# Substitutions in a minibinder against a HicB family antitoxin

The target is a HicB family antitoxin from a Bifidobacterium toxin-antitoxin system, or possibly one domain of it. The site centered on a helix bearing both hydrophobic and charged side chains, together with a strand and nearby loops. All structures and outcomes described here were computed, and none was measured experimentally.

Target sequence: MSEIDETYERAQATSDDATNATNAATSNEPDASSAESSPHTPVDINHYAYRVRWNEESNTFVASCAELPEVTFTSDSQLEAFVGIRLAVAEEAERRQSQSEEVPEPLAERHYSGRILVRVPPELHRRLTIDAAEQQISLNRLISNRLAEL

Starting binder sequence: SSESLEEDKRRWGRQLARILIVLIKARLAAGKISRKNAMKYKKILRERGGSMSMRQFFRLFKRVLRLGPND

The predicted pose of the binder on its target:
């Protein structure tokens, strides 16, 4: 579902959210496909990136999990929100395993090659290229230096 | 081995049950659940926690959160 956004932003839209958008080329996420499928190392959901945040509009705590972003849990107690998201994620992971669906590897455990493909505005590409040439370094090195200052 | 996996699953269930028991005690201390219901669900968790599925844990957890002090 969320792979959508999508094709038709680029092409003229069809009502057809062409479910086949190849927007993966613009993703900066760690490459899940480069995580070698180690046969049957069980996913340890205790290593997932859980978060509990206060939502001022609803006057509640909202808990979520980066590896399973569609799973949330809300409560007026921070402790309860945390326990709730842990149980909700555990239930969803169990459901996926029982249906032979993928359970994502924890983000903290993935292999990161350091290779990222990004799409930037042409004007930014020009500016970065000129800056790198003036400093007599590669474009990759210039970008890496700038990102290291974040 | 499958024996080791089953034992890990039972250990994990007992750990989760202990966490839910702490939550129930906190709700009782805050007056959010009756003593009768707090005792009932703590007993279930102590006796069955090692054999409960995650769906069963979540159902029990949601039930506990719905109970009030006069239920």
């Amino acid at each position: 579902m969320s792979e959508i956004d999508e094709t038709y932003e680029r092409a003229q839209a069809t009502s057809d959210d062409a479910t086949n958008a190849t927007n993966a080329a613009t993703s900066n996420e760690p490459d899940a496909s480069s995580a070698e499928s180690s046969p049957h190392t069980p996913v340890d959901i205790n290593h997932y990136a859980y978060r509990v945040r206060w939502n001022e509009e609803s006057n509640t705590f909202v808990a979520s999990c980066a590896e399973l972003p569609e799973v949330t849990f809300t409560s007026d107690s921070q402790l309860e929100a945390f326990v709730g998201i842990r149980l909700a994620v555990a239930e969803e992971a169990e459901r996926r395993q029982s249906q032979s669906e993928e359970v994502p590897e924890p983000l903290a455990e993935r292999h990161y090659s350091g290779r990222i493909l990004v799409r930037v505005p042409p004007e930014l590409h020009r500016r970065l290229t000129i800056d790198a040439a003036e400093q007599q370094i590669s474009l990759n090195r210039l970008i890496s230096n700038r990102l290291a200052e974040l | 081995s499958s024996e080791s996996l089953e034992e890990d699953k039972r250990r994990w269930g007992r750990q989760l049950a202990r966490i839910l028991i702490v939550l129930i005690k906190a709700r009782l201390a805050a007056g959010k659940i009756s003593r009768k219901n707090a005792m009932k669900y703590k007993k279930i968790l102590r006796e069955r926690g090692g054999s409960m599925s995650m769906r069963q844990f979540f159902r029990l957890f949601k039930r506990v959160l719905r109970l009030g002090p006069n239920d």

The 71-residue binder engaged the target through its first and third helices. From the first, Trp12 touched target Ile45, Leu16 met target Leu87, and Leu23 and Arg27 reached target Glu80. From the third, Met54, Phe58, Phe61 and Leu65 lay along the target helix, the last three also touching target Phe73. This design served as the first lead.

## Phe61Met and Leu65Ile

Phe61Met with Leu65Ile ranked about the same as the starting design. Both third-helix positions lost target Phe73, although Met61 kept target Val83, Gly84 and Leu87, and Ile65 kept target Glu80. The pose shifted, and new first-helix contacts with target Glu94 and Gln97 may have compensated.

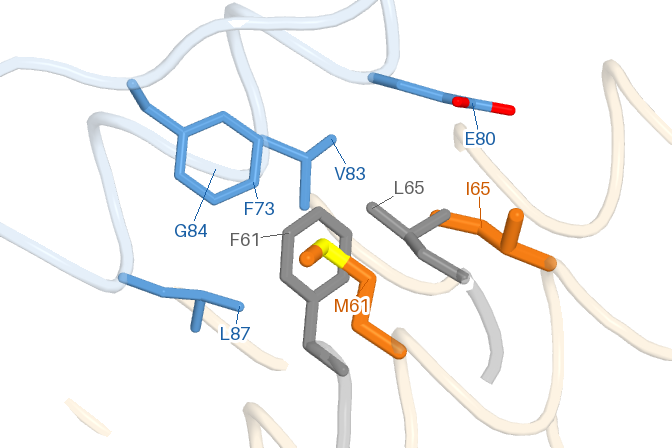
Phe61Met and Leu65Ile, with old side chains gray, new ones orange, and target Phe73, Glu80, Val83, Gly84 and Leu87 blue. Throughout, dashed lines are the polar contacts of just the one model drawn; the discussion ignores those that don't recur across predictions.

## Leu16Glu

Leu16Glu left predicted binding essentially unchanged. In a shifted pose, the glutamate still rested against target Leu87 and added a salt bridge to target Arg86. Binder Leu65 lost target Phe73, possibly offsetting that gain.

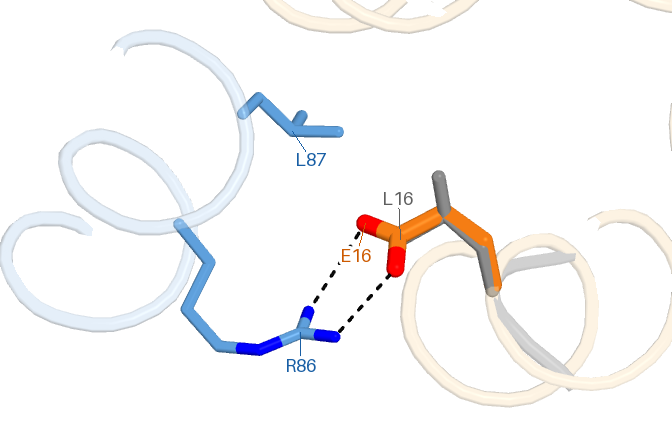
Leu16Glu beside target Arg86 and Leu87, with the old binder overlaid on the new pose.

## Leu23Asp and Arg27Ala

The variant carrying Leu23Asp and Arg27Ala was predicted to bind more weakly. It could not be placed reliably. Leu23 had covered target Glu80 and Val83 while Arg27 formed a salt bridge with that glutamate, so removing the positive charge and adding a negative one plausibly turned attraction into repulsion.

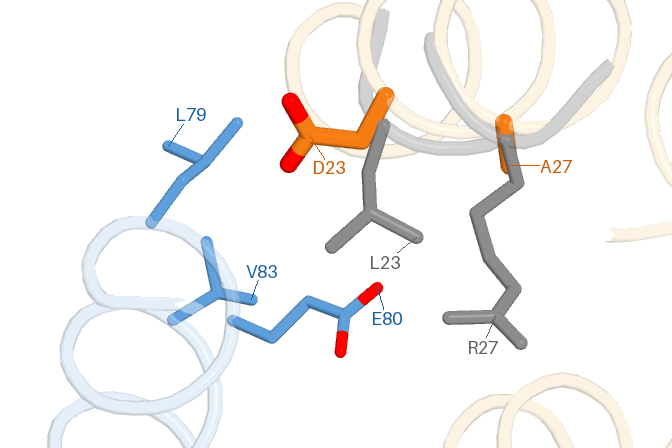
Leu23Asp and Arg27Ala superposed on the earlier pose, near target Leu79, Glu80 and Val83.

## Leu20His and Phe61Leu

Together, Leu20His and Phe61Leu were computed to be unfavorable. Leu20 had grazed target Val83 and Leu87, while Phe61 lay against both and against target Phe73 and Gly84. A polar ring and a smaller side chain may have suited this hydrophobic patch poorly, but no dependable pose emerged.

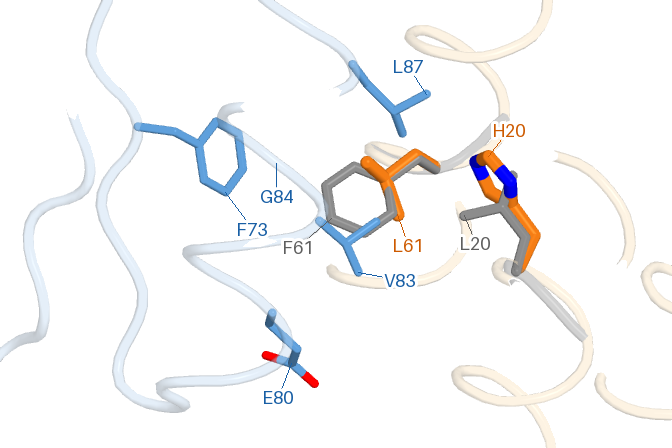
Leu20His and Phe61Leu on the earlier pose, with target Phe73, Val83, Gly84 and Leu87.

## Ile19Glu and Leu20Ile

Ile19Glu with Leu20Ile was predicted to strengthen binding. Both first-helix positions had made only marginal contact. Glu19 now formed a salt bridge with target Arg86, and Ile20 settled against target Leu87. Elsewhere, binder Leu23 reached target Leu79, and binder Arg55 gained a backbone hydrogen bond with target Glu94. Either charge pairing or closer packing could have helped, and both substitutions were carried into the current lead.

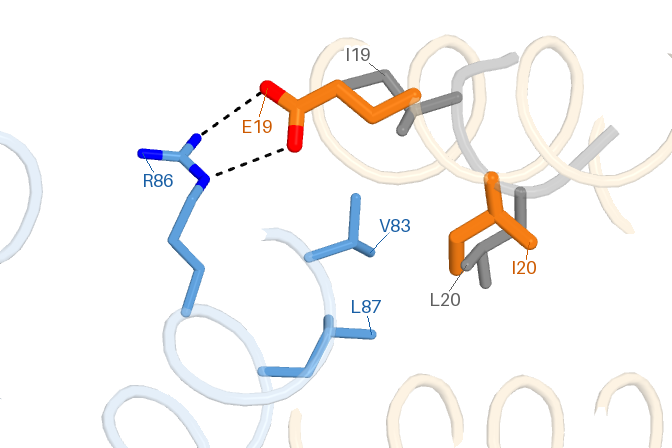
Ile19Glu and Leu20Ile with target Val83, Arg86 and Leu87.

## Phe58Val and Phe61Tyr

Combining Phe58Val and Phe61Tyr had a negative predicted effect. The shorter Val58 kept target Leu87 and Glu91 but no longer reached target Phe73 or Ala88. Tyr61 preserved the old ring's contacts and hydrogen-bonded to the backbone of target Glu80, while binder Arg55 lost its backbone hydrogen bond. The losses apparently outweighed the gains.

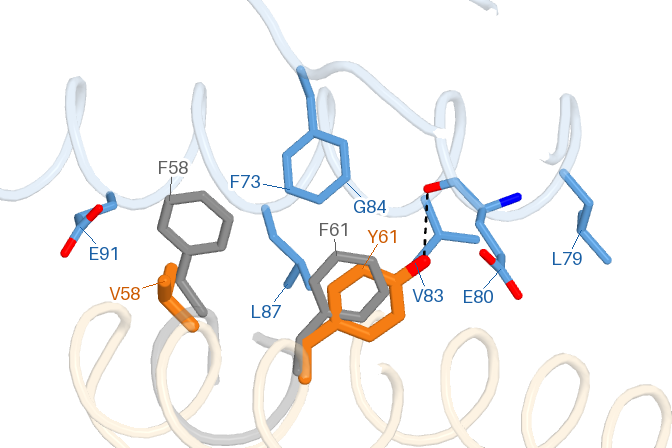
Phe58Val and Phe61Tyr among target Phe73, Glu80, Leu87 and Glu91.

## Leu65Glu

Leu65Glu alone ranked far worse than the current lead. The leucine had rested on target Phe73 and Glu80. Although the new pose was uncertain, a carboxylate here would probably sacrifice hydrophobic packing and repel the target glutamate.

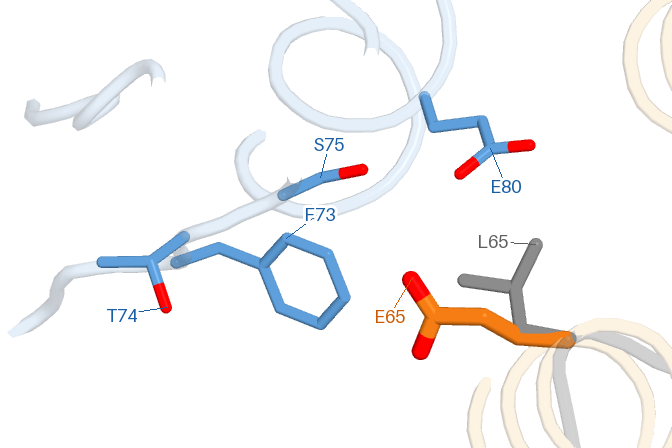
Leu65Glu overlaid on the earlier pose, beside target Phe73, Thr74, Ser75 and Glu80.

## Leu23Arg and Leu65Trp

Leu23Arg with Leu65Trp was predicted to weaken binding greatly. Both leucines had touched target Glu80, with Leu23 also meeting target Leu79 and Leu65 target Phe73. The variant had no trustworthy placement, perhaps because two larger side chains crowded this end of the site.

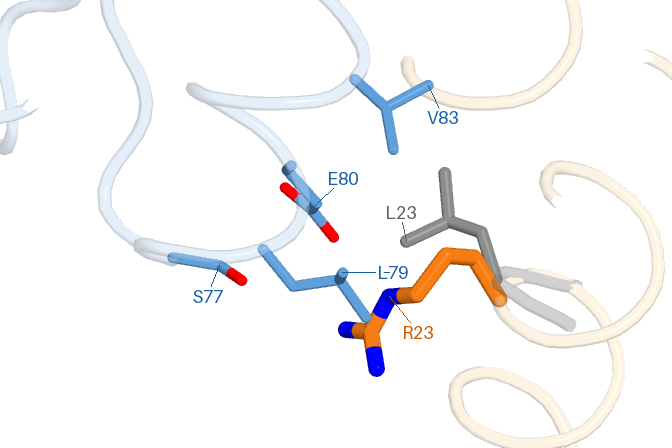
Leu23Arg on the earlier pose, near target Ser77, Leu79, Glu80 and Val83.

## Leu23Phe and Arg55Gln

The pairing of Leu23Phe and Arg55Gln ranked worse. Its binding geometry was unresolved. A ring may have fitted poorly where leucine met target Leu79 and Glu80, or glutamine may have disturbed the contacts of Arg55 with target Glu91 and Glu94.

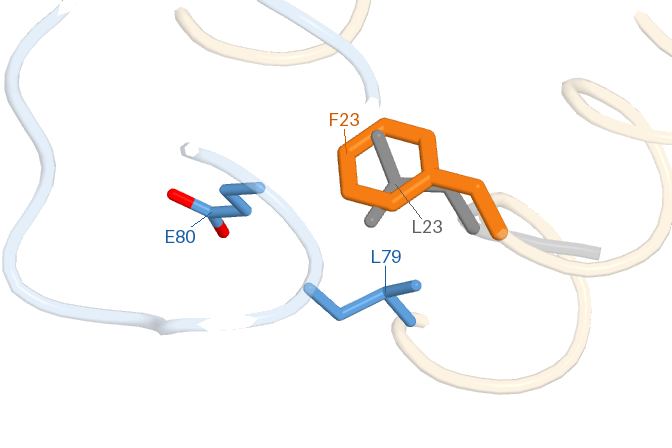
Leu23Phe beside target Leu79 and Glu80.

## Phe57Ile and Phe61Ile

The predicted effect of Phe57Ile with Phe61Ile was neutral. Phe57 had only brushed target Leu87, and Ile57 made no lasting contact. Ile61 kept target Leu87 but lost target Phe73, Val83 and Gly84. The binder adopted a different pose, and the contacts did not explain why its rank held.

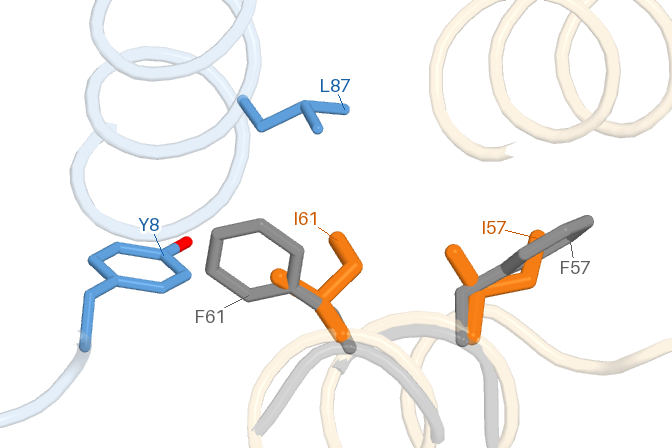
Phe57Ile and Phe61Ile with target Tyr8 and Leu87, the old binder superposed on the new pose.

## Leu23Lys and Arg55Tyr

Leu23Lys plus Arg55Tyr was computed to be strongly unfavorable. Lysine might in principle have paired with target Glu80, but no reliable pose supported this. Losing the leucine against target Leu79, or the arginine against acidic target Glu91, could have been responsible.

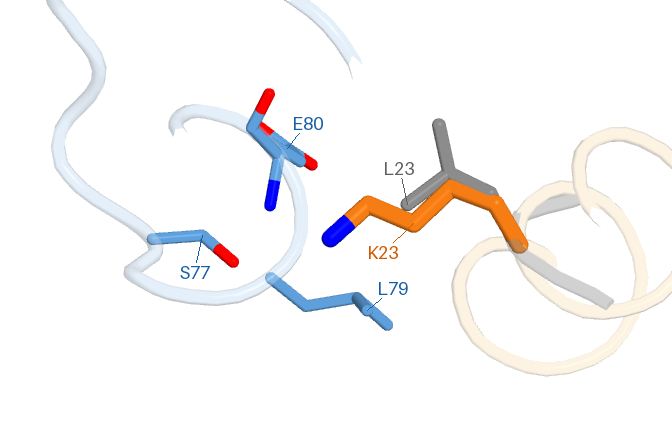
Leu23Lys placed on the earlier pose, with target Ser77, Leu79 and Glu80.

## Glu19Trp and Phe61Tyr

With Glu19Trp and Phe61Tyr, the design ranked about level with the current lead. Trp19 gave up the salt bridge to target Arg86 and found no stable partner, and other first-helix contacts lapsed. Tyr61 retained the ring packing and again hydrogen-bonded to the backbone of target Glu80, which may have balanced those losses.

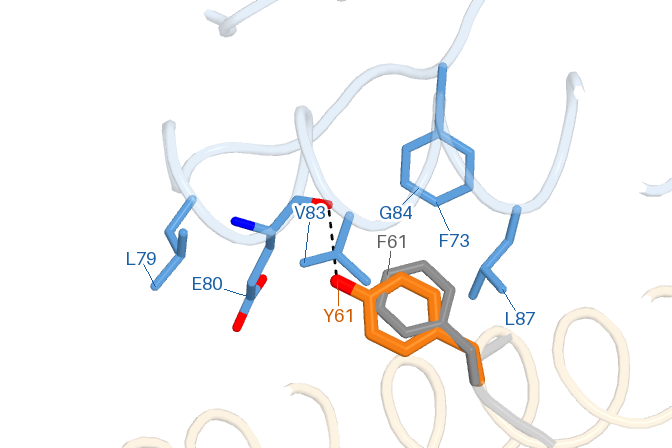
Phe61Tyr near target Phe73, Glu80, Val83 and Leu87, with the old binder overlaid on the new pose.

## Glu19Gln and Phe58Trp

Weaker binding was predicted for Glu19Gln with Phe58Trp. Uncharged Gln19 lost the salt bridge and only skimmed target Val83 and Arg86. Trp58 touched the same target residues as phenylalanine had. The missing charge pair was the visible change, but a cost from the larger ring could not be excluded.

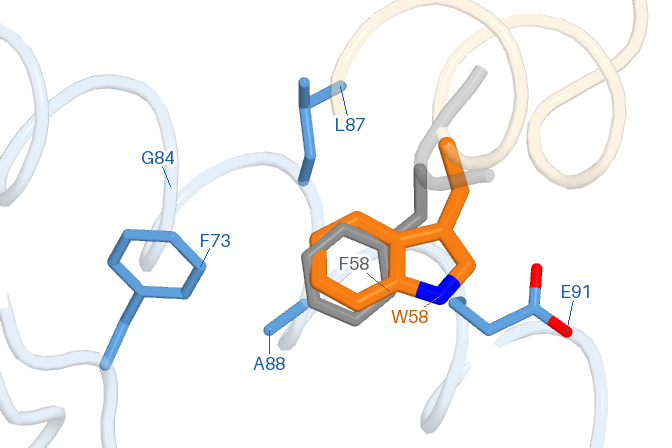
Phe58Trp among target Phe73, Leu87, Ala88 and Glu91.

## Phe58Thr

Phe58Thr made little difference to predicted binding. The ring had spanned target Phe73, Leu87, Ala88 and Glu91, whereas threonine scarcely reached target Leu87 and Glu91. Backbone hydrogen bonds with target Glu94 also disappeared, so the contacts left this tolerance unexplained. The current lead kept Phe58.

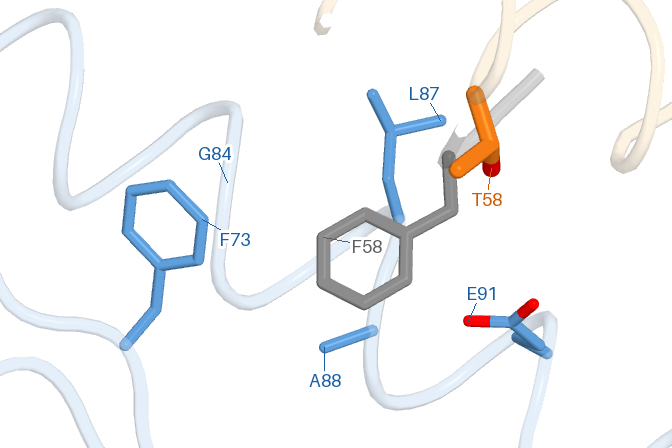
Phe58Thr with target Phe73, Leu87, Ala88 and Glu91.

## Leu23Val

The Leu23Val variant was predicted to bind far more tightly. Leucine had touched target Leu79 and Glu80, whereas valine sat against target Leu79 and Val83. Binder Phe61 gained target Glu80, and binder Met54 gained target Glu91. The compact, branched side chain probably matched the hydrophobic pair better and let the third helix settle closer. This variant became the current lead.

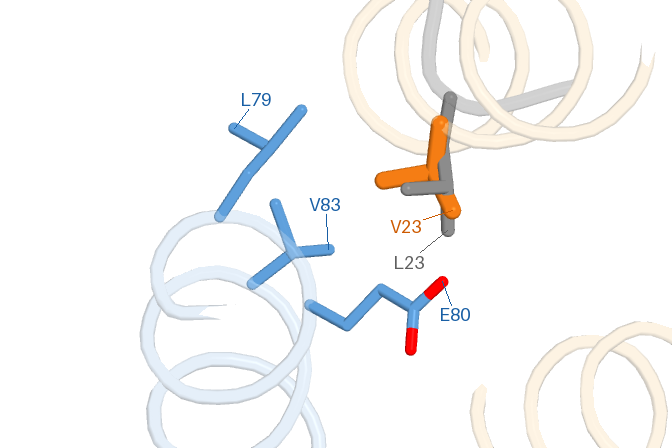
Leu23Val beside target Leu79, Glu80 and Val83.

## Ser53Tyr and Leu65His

Ser53Tyr with Leu65His had a strongly negative predicted effect. Binder position 53, in a loop, only grazed target Glu94 before and after. In a shifted pose, His65 exchanged packing against target Phe73 and Glu80 for a hydrogen bond to the latter. Lost hydrophobic contact seemed the likelier cause, though it was not isolated.

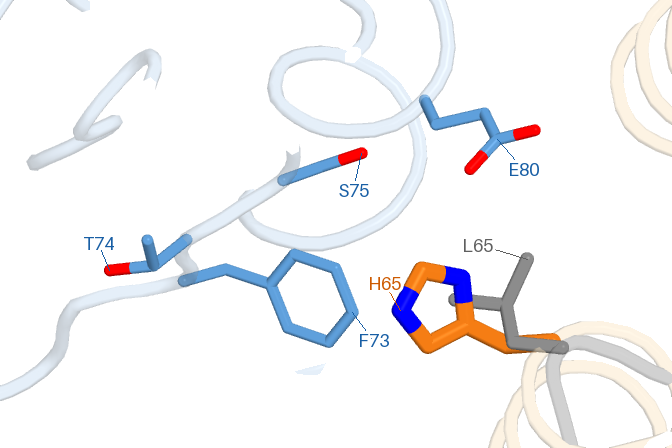
Leu65His near target Phe73, Thr74, Ser75 and Glu80, with the old binder superposed on the new pose.

## Glu19Trp and Ile20Thr

Glu19Trp and Ile20Thr together were computed to be neutral. Trp19 traded the salt bridge for packing against target Phe82, Val83 and Arg86, while Thr20 largely withdrew from target Leu87. The broad indole surface may have made up for both losses.

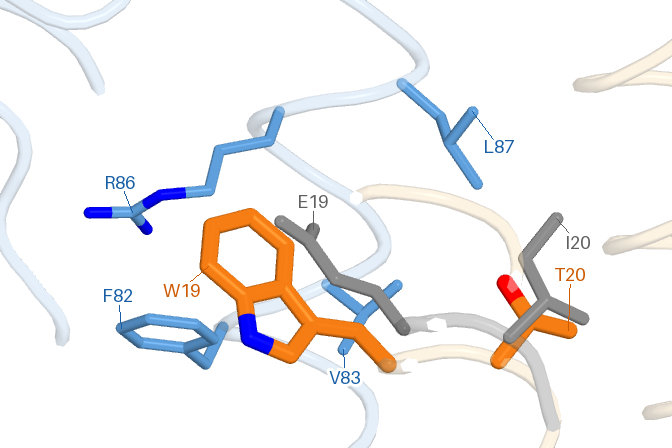
Glu19Trp and Ile20Thr with target Phe82, Val83, Arg86 and Leu87.

## Val23Glu and Met54Tyr

Much weaker binding was predicted for Val23Glu with Met54Tyr. No pose could be assigned with confidence. A carboxylate would be expected to suit target Leu79 and Val83 poorly, and a rigid ring may not have fitted where flexible methionine lay along target Ala90, Glu91 and Glu94.

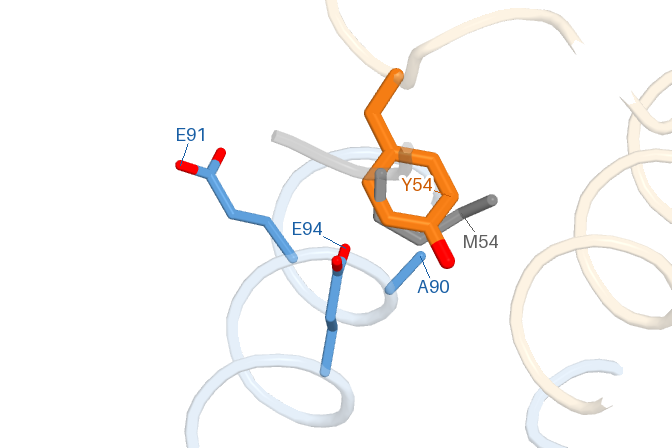
Met54Tyr beside target Ala90, Glu91 and Glu94.

## Trp12Leu and Phe57Leu

Trp12Leu with Phe57Leu ranked better than the current lead. Leu12 kept target Ile45 but released target Asn46, which now hydrogen-bonded to binder Gln15. Binder position 57 remained peripheral to target Leu87. Binder Leu16 and Glu19 gained packing against target Arg86 and Val83, respectively, suggesting that reduced bulk let the first helix seat more closely. Both substitutions were retained.

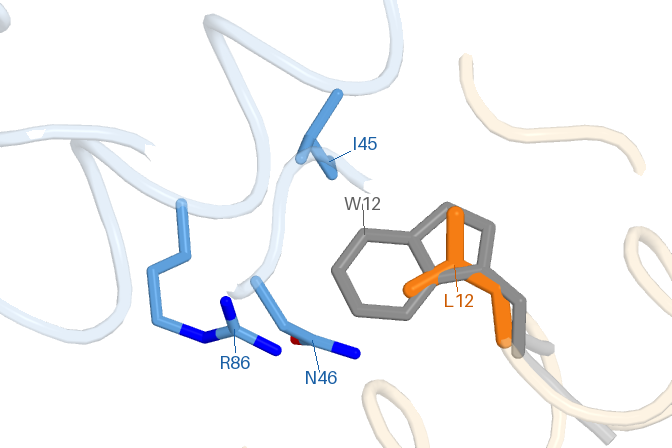
Trp12Leu with target Ile45, Asn46 and Arg86, the old binder overlaid on the new pose.

## The resulting design

The best design overall carried Trp12Leu, Ile19Glu, Leu20Ile, Leu23Val and Phe57Leu. It ranked far better than the start, and its interface was predicted with confidence.

Final binder sequence: SSESLEEDKRRLGRQLAREIIVVIKARLAAGKISRKNAMKYKKILRERGGSMSMRQLFRLFKRVLRLGPND

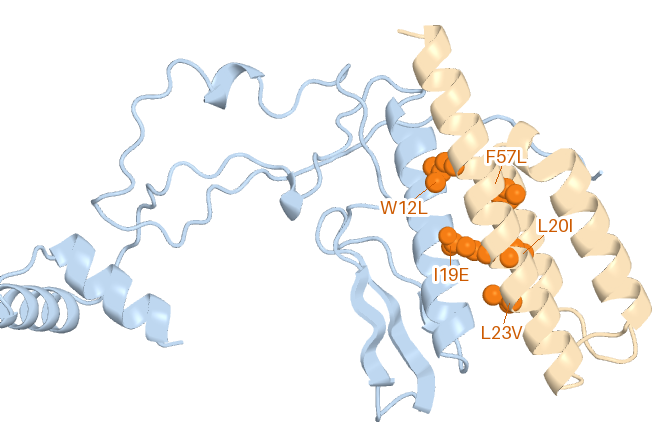
The final complex, with the target pale blue, the binder pale orange and side chains that differ from the start as orange spheres.

## What the predictions favored

The predictions favored aliphatic side chains of modest size around target Phe73, Leu79, Glu80 and Val83. The clearest evidence came from single substitutions: valine far outranked leucine at binder position 23, and leucine far outranked glutamate at 65. Every variant with a charged or aromatic residue at either position ranked lower, although most carried a second substitution.

Binder Phe58 and Phe61 covered the hydrophobic center around target Leu87, but some smaller replacements were tolerated, so neither ring appeared indispensable. Binder Glu19 with Ile20, and Leu12 with Leu57, were favored as pairs. Around this core, the final model matched charges, joining binder Glu19, Arg27 and Lys9 to target Arg86, Glu80 and Glu94, respectively, while binder Met54 and Arg55 lay against target Glu91. Variants with tryptophan at binder position 19 held their rank without its salt bridge.

Overall, the predictions favored a close-fitting hydrophobic face with complementary charges at its rim, and with charge and extra bulk kept away from binder positions 23 and 65.